# Tuning a minibinder against an OsmC family peroxiredoxin

The target is an OsmC family peroxiredoxin from Paenisporosarcina.

Target sequence: MEKHSFQLSLDWKGPRTGVGQLETKTLKTQVSVPSELKGPGIGTNPEEMLLAAAATCYTATLAAMLGFNKIEQVALTVKSEAIVAVAQSGALTYEKIIHRPHIVLAAGTIERTLSLVERIAKKAETACMISKALAGNVELELDIKITLAE

Starting binder: GMPDDEVRQVVQRIKEHMASLGHNVGIGFEALPIDAEVIPSDDLLQIVIVALNFKKIYPNDKEGQKLFDELIEVARQKLKERGYLKEFEEIVN

Backbone model:
């Protein structure tokens, strides 16, 4: 069994209102509790980083599936949103992630290919490793847009 | 049905072989109904497209090339039985 390790260090200064320095091989950033959750809002935060991981994984999986099916999109953009719910008790729930892919295909793309692209965009959610890790805890929703280039 | 089990079996062998080389090609089949009792003819045509694309992506993998060709041939036989040989030939030519 082949395994790969990814490393992260985080040096935190102060209490909940403090700021951390996060470092990986390729990422350096400040982190803190987001202002939406009554924190300092300095740098990035857990809510955005989880969303970024999910969106990156979804997008890369979608692009790979399109490529293996010999579909060359004119453009591929993904806009994603995370919903964090705050209960009356103050308890926080990372409730939902919505991915909004917009896939632009070449003019003249036939209906069979449009149908396949829609199926690919749906299946990319369950094929993505990060979506699998979140399944059963965070609701995953898709809002797929497919258009033809002019 | 028994005939479409051959497609699933060859796809599984492709996944296993390519995984031994570090390639996750299984995602290429995720939107295709490989496990259906009867695979729709349009999806069999798409399986041929995927297999032909694998031949271009992995040109130096001799064992892979044999498996990709086997998948194309199994799909061709089923398409021929269903009267789709013309559509198959349009894809491969």
């Amino acid at each position: 069994m082949e395994k790969h390790s990814f490393q992260l260090s985080l040096d935190w200064k102060g209490p909940r209102t403090g700021v951390g320095q996060l470092e990986t091989k390729t990422l350096k950033t400040q982190v803190s509790v987001p202002s939406e959750l009554k924190g300092p809002g300095i740098g990035t935060n857990p809510e955005e980083m989880l969303l970024a991981a999910a969106a990156t994984c979804y997008t890369a999986t979608l692009a790979a599936m399109l490529g293996f099916n010999k579909i060359e999109q004119v453009a591929l953009t993904v806009k994603s949103e995370a919903i964090v719910a705050v209960a009356q008790s103050g308890a926080l729930t990372y409730e939902k992630i919505i991915h909004r892919p917009h896939i632009v295909l070449a003019a003249g793309t036939i209906e069979r290919t449009l149908s396949l692209v829609e199926r690919i965009a749906k299946k990319a959610e369950t094929a993505c490793m990060i979506s699998k890790a979140l399944a059963g805890n965070v609701e995953l929703e898709l809002d797929i847009k497919i258009t033809l280039a002019e | 049905g028994m005939p479409d089990d051959e497609v699933r079996q060859v796809v599984q062998r492709i996944k296993e072989h390519m995984a031994s080389l570090g390639h996750n090609v299984g995602i290429g089949f995720e939107a295709l109904p490989i496990d259906a009792e009867v695979i729709p003819s349009d999806d069999l045509l798409q399986i041929v497209i995927v297999a032909l694309n694998f031949k271009k992506i992995y040109p130096n993998d001799k064992e892979g090339q044999k498996l990709f060709d086997e998948l194309i041939e199994v799909a061709r036989q089923k398409l021929k039985e269903r009267g789709y040989l013309k559509e198959f030939e349009e894809i491969v030519n």

Every structure and outcome here reflects how a prediction model sees the interface, and none is a laboratory measurement.

## The Phe68 patch, Asn69 and the arginines

Binder Ile27 rests against target Ala64, Met65 and Phe68, while binder Asp43 forms a salt bridge with target Arg119. What does p.Ile27Thr/p.Asp43Leu do?

Predicted affinity falls sharply, so the starting design remains the parent, the one on which the next round builds. The variant has no reliable placement. Reduced hydrophobic contact, a lost charge pair or both could be responsible.

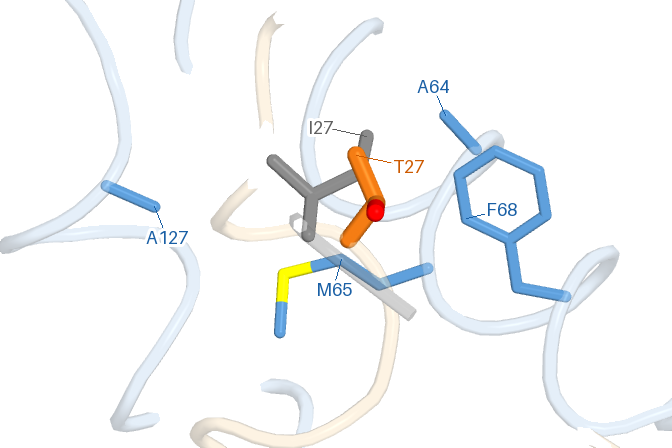
The p.Ile27Thr swap near target Ala64, Met65 and Phe68, with the old side chain gray, the new one orange and target residues blue. Throughout, dashed lines are the polar contacts of just the one model drawn; a bond that most other predictions lack is treated as absent in the text.

Binder Gln46 hydrogen-bonds to target Asn69, including its backbone, and leans on target Leu116. Binder Leu32 grazes both. How does p.Leu32Ser/p.Gln46Ser fare?

It is predicted to be strongly deleterious, and no convincing complex emerges. Serine is probably too short to reproduce glutamine's hydrogen bonds.

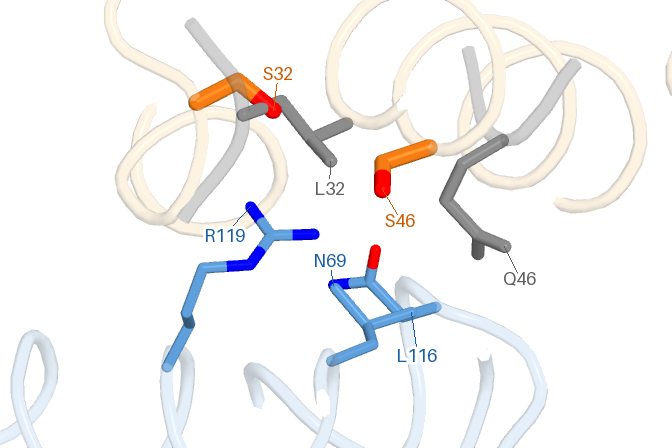
The p.Leu32Ser/p.Gln46Ser swaps beside target Asn69, Leu116 and Arg119.

What follows from p.Gly28Ala/p.Ala75Leu, given that binder Gly28 hydrogen-bonds through its backbone to target Asn69 and binder Ala75 has no consistent contact?

Predicted affinity rises, and this variant becomes the parent. Ala28 keeps the bond and adds contact with target Phe68. Its methyl group is the likelier contributor, since Leu75 makes no steady contact either, but neither swap is tested alone.

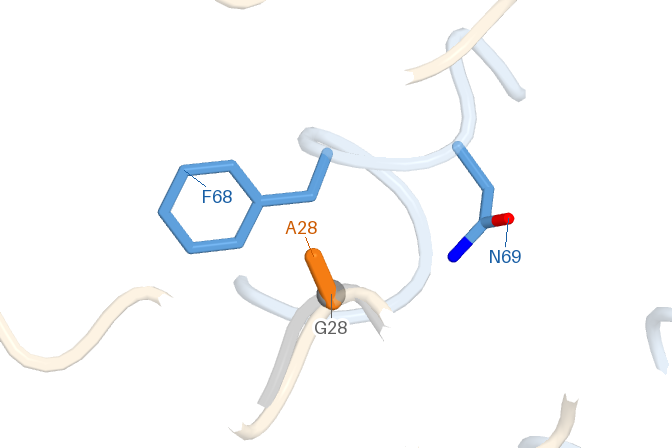
The p.Gly28Ala swap beside target Phe68 and Asn69.

Binder Ala31, in a loop, nestles against target Arg119, Ile120 and Lys123, and binder Asp42 forms a salt bridge with target Arg112. What comes of p.Ala31Tyr/p.Asp42Trp?

Predicted affinity falls far below the parent's. Tyr31 trades target Lys123 for Asn69 and Leu116, while Trp42 touches Arg112 without pairing charges. The added bulk apparently fails to replace the original fit.

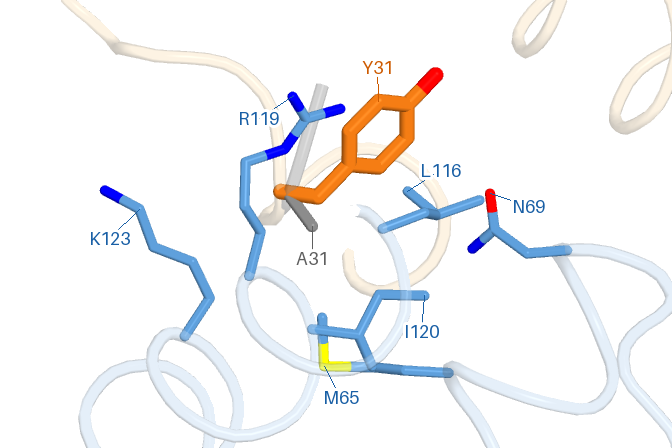
The p.Ala31Tyr swap among target Asn69, Leu116, Arg119, Ile120 and Lys123.

## Around Gly67 and Phe68

Binder Pro33 only brushes target Arg119, whereas binder Ile57 lies against target Phe68. How does p.Pro33Ala/p.Ile57Val compare with the parent?

The pair is predicted to be highly deleterious, leaving the binder's position uncertain. Removing proline may loosen its loop, and the shorter valine may cover less of the ring.

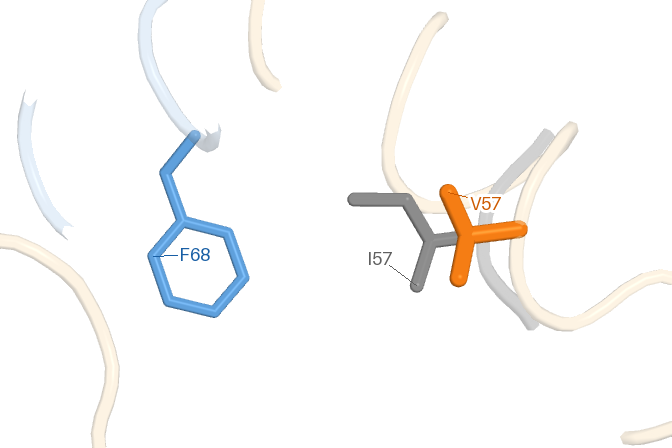
The p.Ile57Val swap overlaid on the parent's pose, beside target Phe68.

Binder Glu30 touches target Ala127, and binder Asn53 hydrogen-bonds to the backbone of target Gly67 and Phe68. Which way does p.Glu30Leu/p.Asn53Phe move the prediction?

Predicted affinity falls. Leu30 and Phe53 touch the same partners, but the hydrogen bonds disappear and binder Val25 loses target Phe68. This stretch of backbone seems to prefer a hydrogen-bonding partner to a ring.

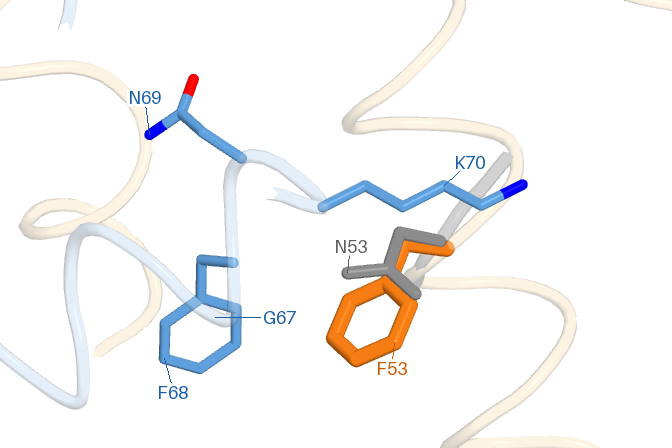
The p.Asn53Phe swap near target Gly67, Phe68, Asn69 and Lys70.

What about p.Asp42Glu/p.Asn53Asp, which changes the binder's acid at target Arg112 and its amide at that same backbone?

A large fall in predicted affinity follows, with no dependable pose. Aspartate lacks asparagine's side-chain hydrogen-bond donor, so it plausibly suits backbone carbonyls poorly. Glutamate's extra length may also matter.

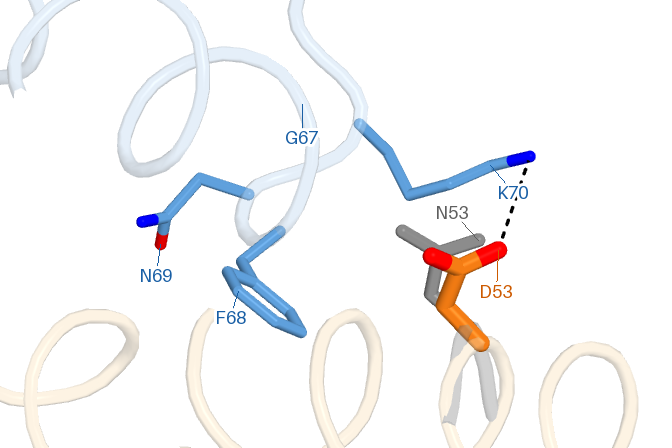
The p.Asn53Asp swap near target Gly67, Phe68, Asn69 and Lys70.

## Asn69 and the helix bearing Leu116

Binder Ala28 contacts target Phe68 and Asn69, and binder Gln46 spans target Asn69 and Leu116. What happens with p.Ala28His/p.Gln46Thr?

Predicted affinity falls steeply, and the binder cannot be placed with confidence. Histidine may crowd a small space, while threonine probably lacks glutamine's reach.

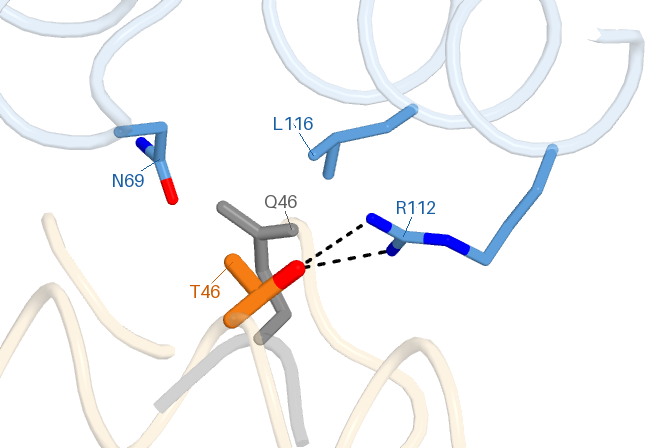
The p.Gln46Thr swap beside target Asn69, Arg112 and Leu116.

Binder Asp42 and Asp43 pair with target Arg112 and Arg119, respectively. What is the effect of p.Asp42Tyr/p.Asp43Trp?

These swaps are predicted to be severely deleterious. No trustworthy contacts emerge, but removing two negative charges opposite arginines is a plausible cause.

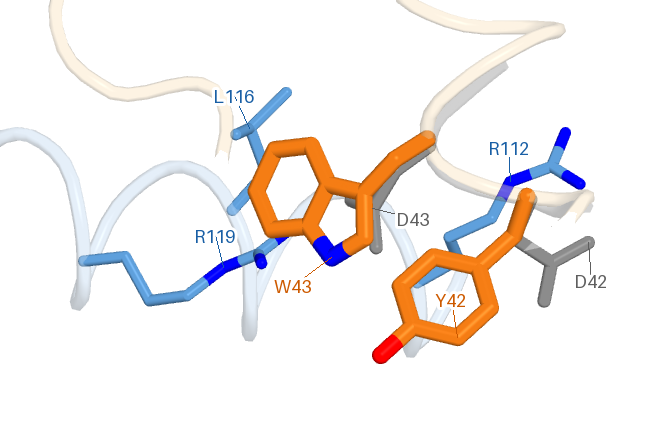
The p.Asp42Tyr/p.Asp43Trp swaps overlaid on the parent's pose, with target Arg112, Leu116 and Arg119.

Binder Leu32 skims target Asn69 and Leu116, the residues that binder Gln46 engages closely. Where does p.Leu32Tyr/p.Gln46Ala lead?

Predicted affinity falls a long way, and the arrangement of the complex is unresolved. Alanine cannot make side-chain hydrogen bonds, and tyrosine in the loop apparently does not compensate.

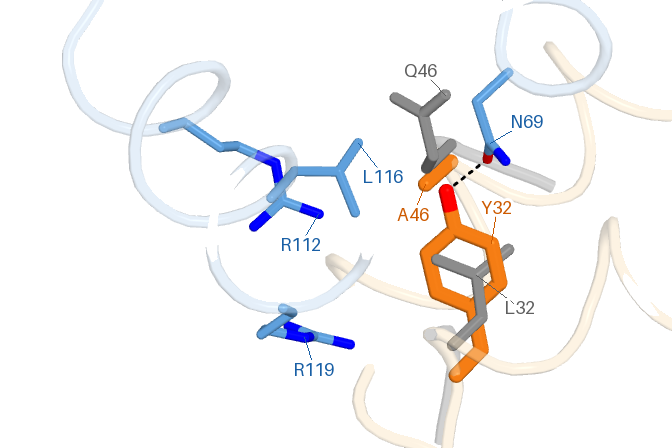
The p.Leu32Tyr/p.Gln46Ala swaps among target Asn69, Arg112, Leu116 and Arg119.

How does p.Asp43Tyr/p.Gln46Asn fare, replacing the binder's charge partner for target Arg119 and its hydrogen-bond partner for target Asn69?

It is predicted to be strongly deleterious. Tyr43 lies against Arg119 and hydrogen-bonds to it. Asn46 retains target Leu116 but loses the Asn69 bonds, suggesting that the amide needs glutamine's extra methylene. Elsewhere, binder Ile27 gains target Thr61, binder Val25 loses target Phe68, and binder Asp42 loses its salt bridge to target Arg112.

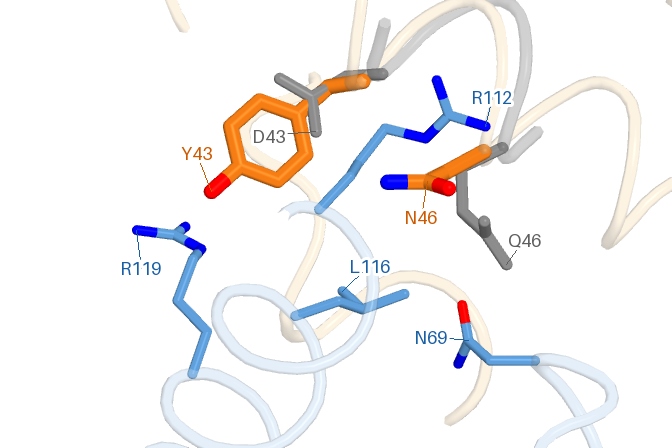
The p.Asp43Tyr/p.Gln46Asn swaps among target Asn69, Arg112, Leu116 and Arg119.

Binder Ala28 and Gln46 both hydrogen-bond to target Asn69. What does p.Ala28His/p.Gln46Tyr bring?

Predicted affinity falls heavily, without a credible binding pose. Two rings may be hard to accommodate here, and tyrosine is unlikely to mimic glutamine's bonding geometry.

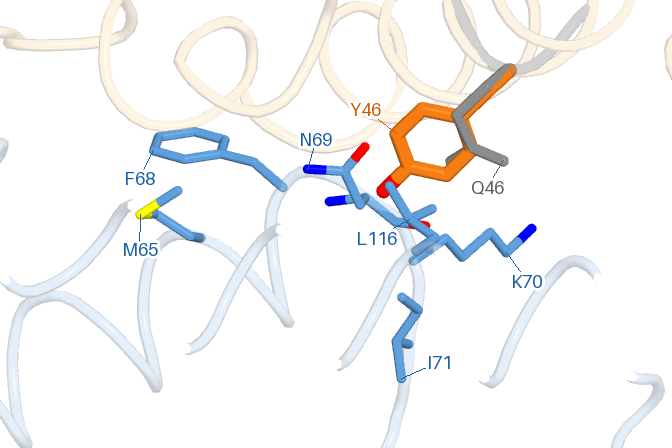
The p.Gln46Tyr swap overlaid on the parent's pose, near target Phe68, Asn69, Lys70 and Leu116.

## The rim of Phe68 and neighboring Lys70

Two binder loop residues make only glancing contacts: Leu32 with target Asn69 and Leu116, and Tyr58 with target Phe68. What results from p.Leu32Gly/p.Tyr58Ala?

The change is predicted to be highly deleterious, and no clear pose emerges. Such faint contacts do not explain this, though either residue might support the binder's own shape.

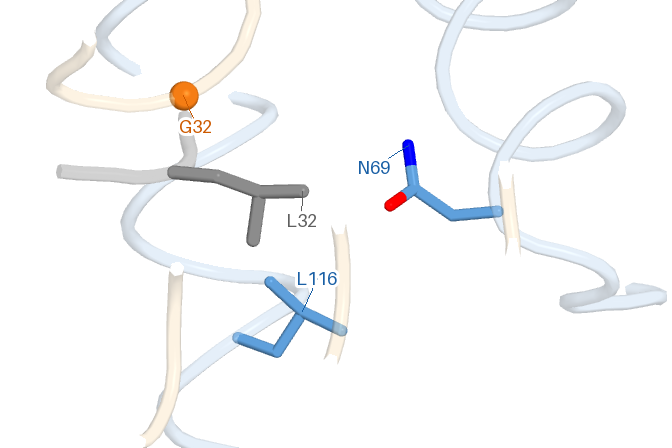
The p.Leu32Gly swap beside target Asn69 and Leu116.

Binder Asp43 pairs with target Arg119, and binder Phe54 meets target Phe68. How does the prediction respond to p.Asp43Trp/p.Phe54Ser?

Predicted affinity falls sharply. Trp43 spreads over target Arg112, Leu116 and Arg119, while Ser54 hardly reaches Phe68. The broader contact seemingly cannot repay the loss of a salt bridge and aromatic packing.

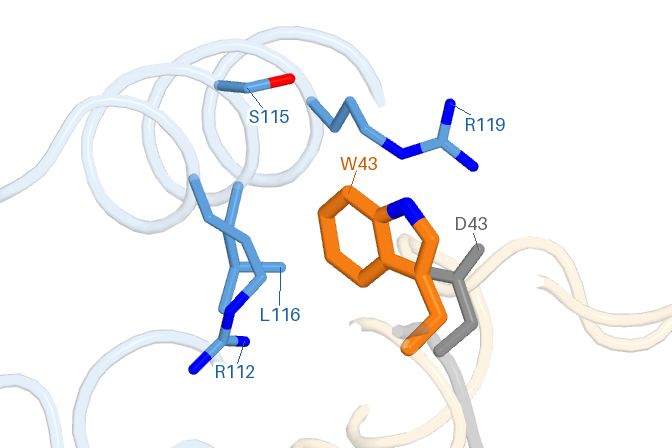
The p.Asp43Trp swap beside target Arg112, Ser115, Leu116 and Arg119.

With binder Val25 against target Phe68 and binder Ile49 against target Lys70, what does p.Val25Ile/p.Ile49Leu do?

Though conservative, the pair is predicted to be strongly deleterious. Ile25 keeps its contact, but Leu49 scarcely meets Lys70. Side-chain branching may matter, although this small difference does not readily explain so large an effect.

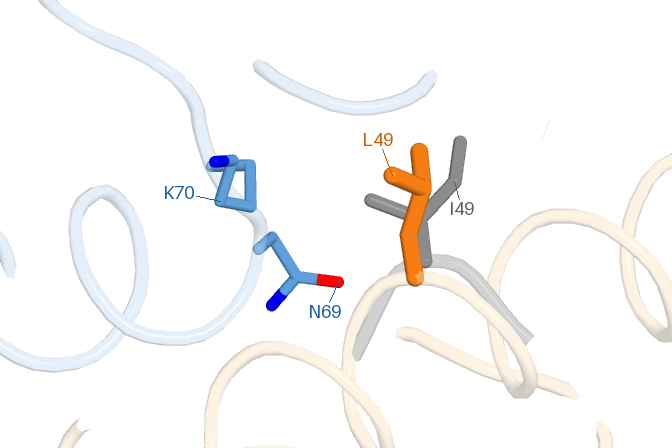
The p.Ile49Leu swap beside target Asn69 and Lys70.

Binder Val50 sits against target Asn69, and binder Tyr58 grazes target Phe68. What is expected of p.Val50Ile/p.Tyr58His?

Predicted affinity falls. Ile50 still meets Asn69, but His58 has no stable contact, and binder Val25 and Ile57 both lose Phe68. The swaps may shift the helices around that ring.

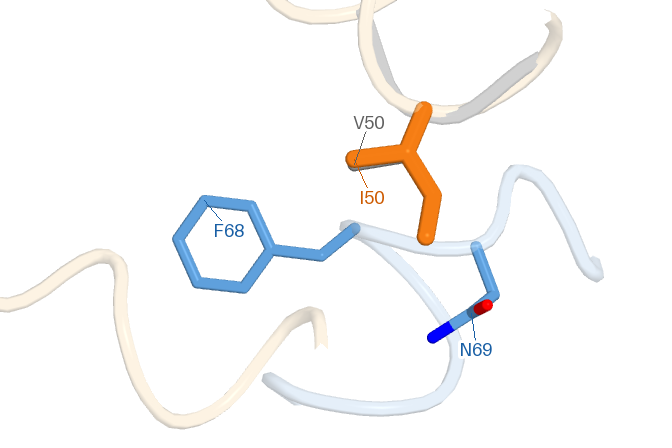
The p.Val50Ile swap beside target Phe68 and Asn69.

In the parent, binder Ile27 touches target Met65 and Phe68, and binder Lys56 lies near target Lys70. How does p.Ile27Leu/p.Lys56Glu fare?

It is predicted to be beneficial, and both swaps are kept. Leu27 holds the same hydrophobic partners, while Glu56 forms a salt bridge with Lys70. Turning repulsion into attraction is the likely reason, though leucine's share cannot be separated.

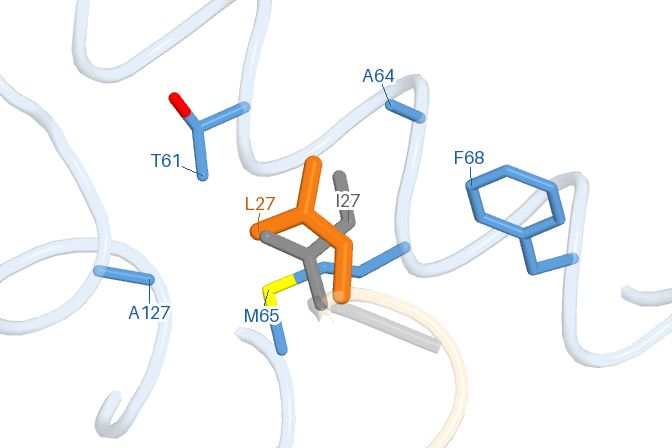
The p.Ile27Leu swap among target Thr61, Ala64, Met65, Phe68 and Ala127.

## The whole interface

The best design carries p.Ile27Leu/p.Gly28Ala/p.Lys56Glu/p.Ala75Leu. Its interface is modelled with confidence, and its predicted affinity is far above that of the starting binder.

Final binder: GMPDDEVRQVVQRIKEHMASLGHNVGLAFEALPIDAEVIPSDDLLQIVIVALNFKEIYPNDKEGQKLFDELIEVLRQKLKERGYLKEFEEIVN

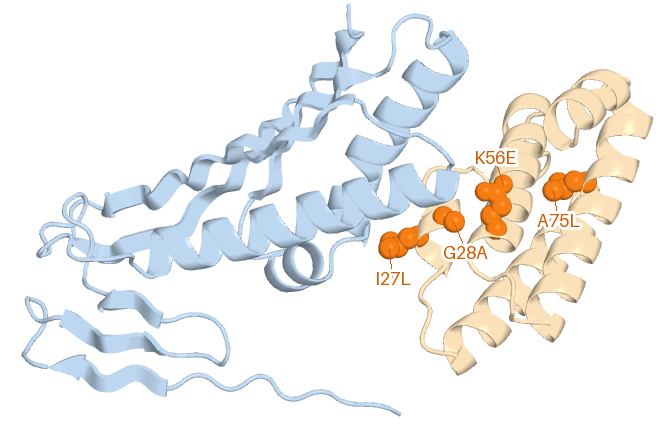
The final complex, with the target pale blue, the binder pale orange and side chains that differ from the start as orange spheres.

Every round pairs two swaps, so preferences at single positions are inferences. The predictions favor a hydrophobic cradle for target Phe68, built from binder Val25, Leu27, a small Ala28, Phe54 and Ile57. Beside it they favor two binder amides: Gln46 for target Asn69, and Asn53 for the backbone of target Gly67 and Phe68.

Acids are favored opposite the target's basic residues. Binder Asp43 pairs with target Arg119 and binder Glu56 with target Lys70, while binder Asp42 touches target Arg112, though without a salt bridge in the final model. The predictions also support keeping binder Ala31 small and retaining the branching of Ile49 and Val50.

They disfavor replacing either amide, trading the aspartates for bulky neutral side chains, thinning the cover around target Phe68, or stripping binder loop residues such as Leu32, Pro33 and Tyr58 just because they make little contact.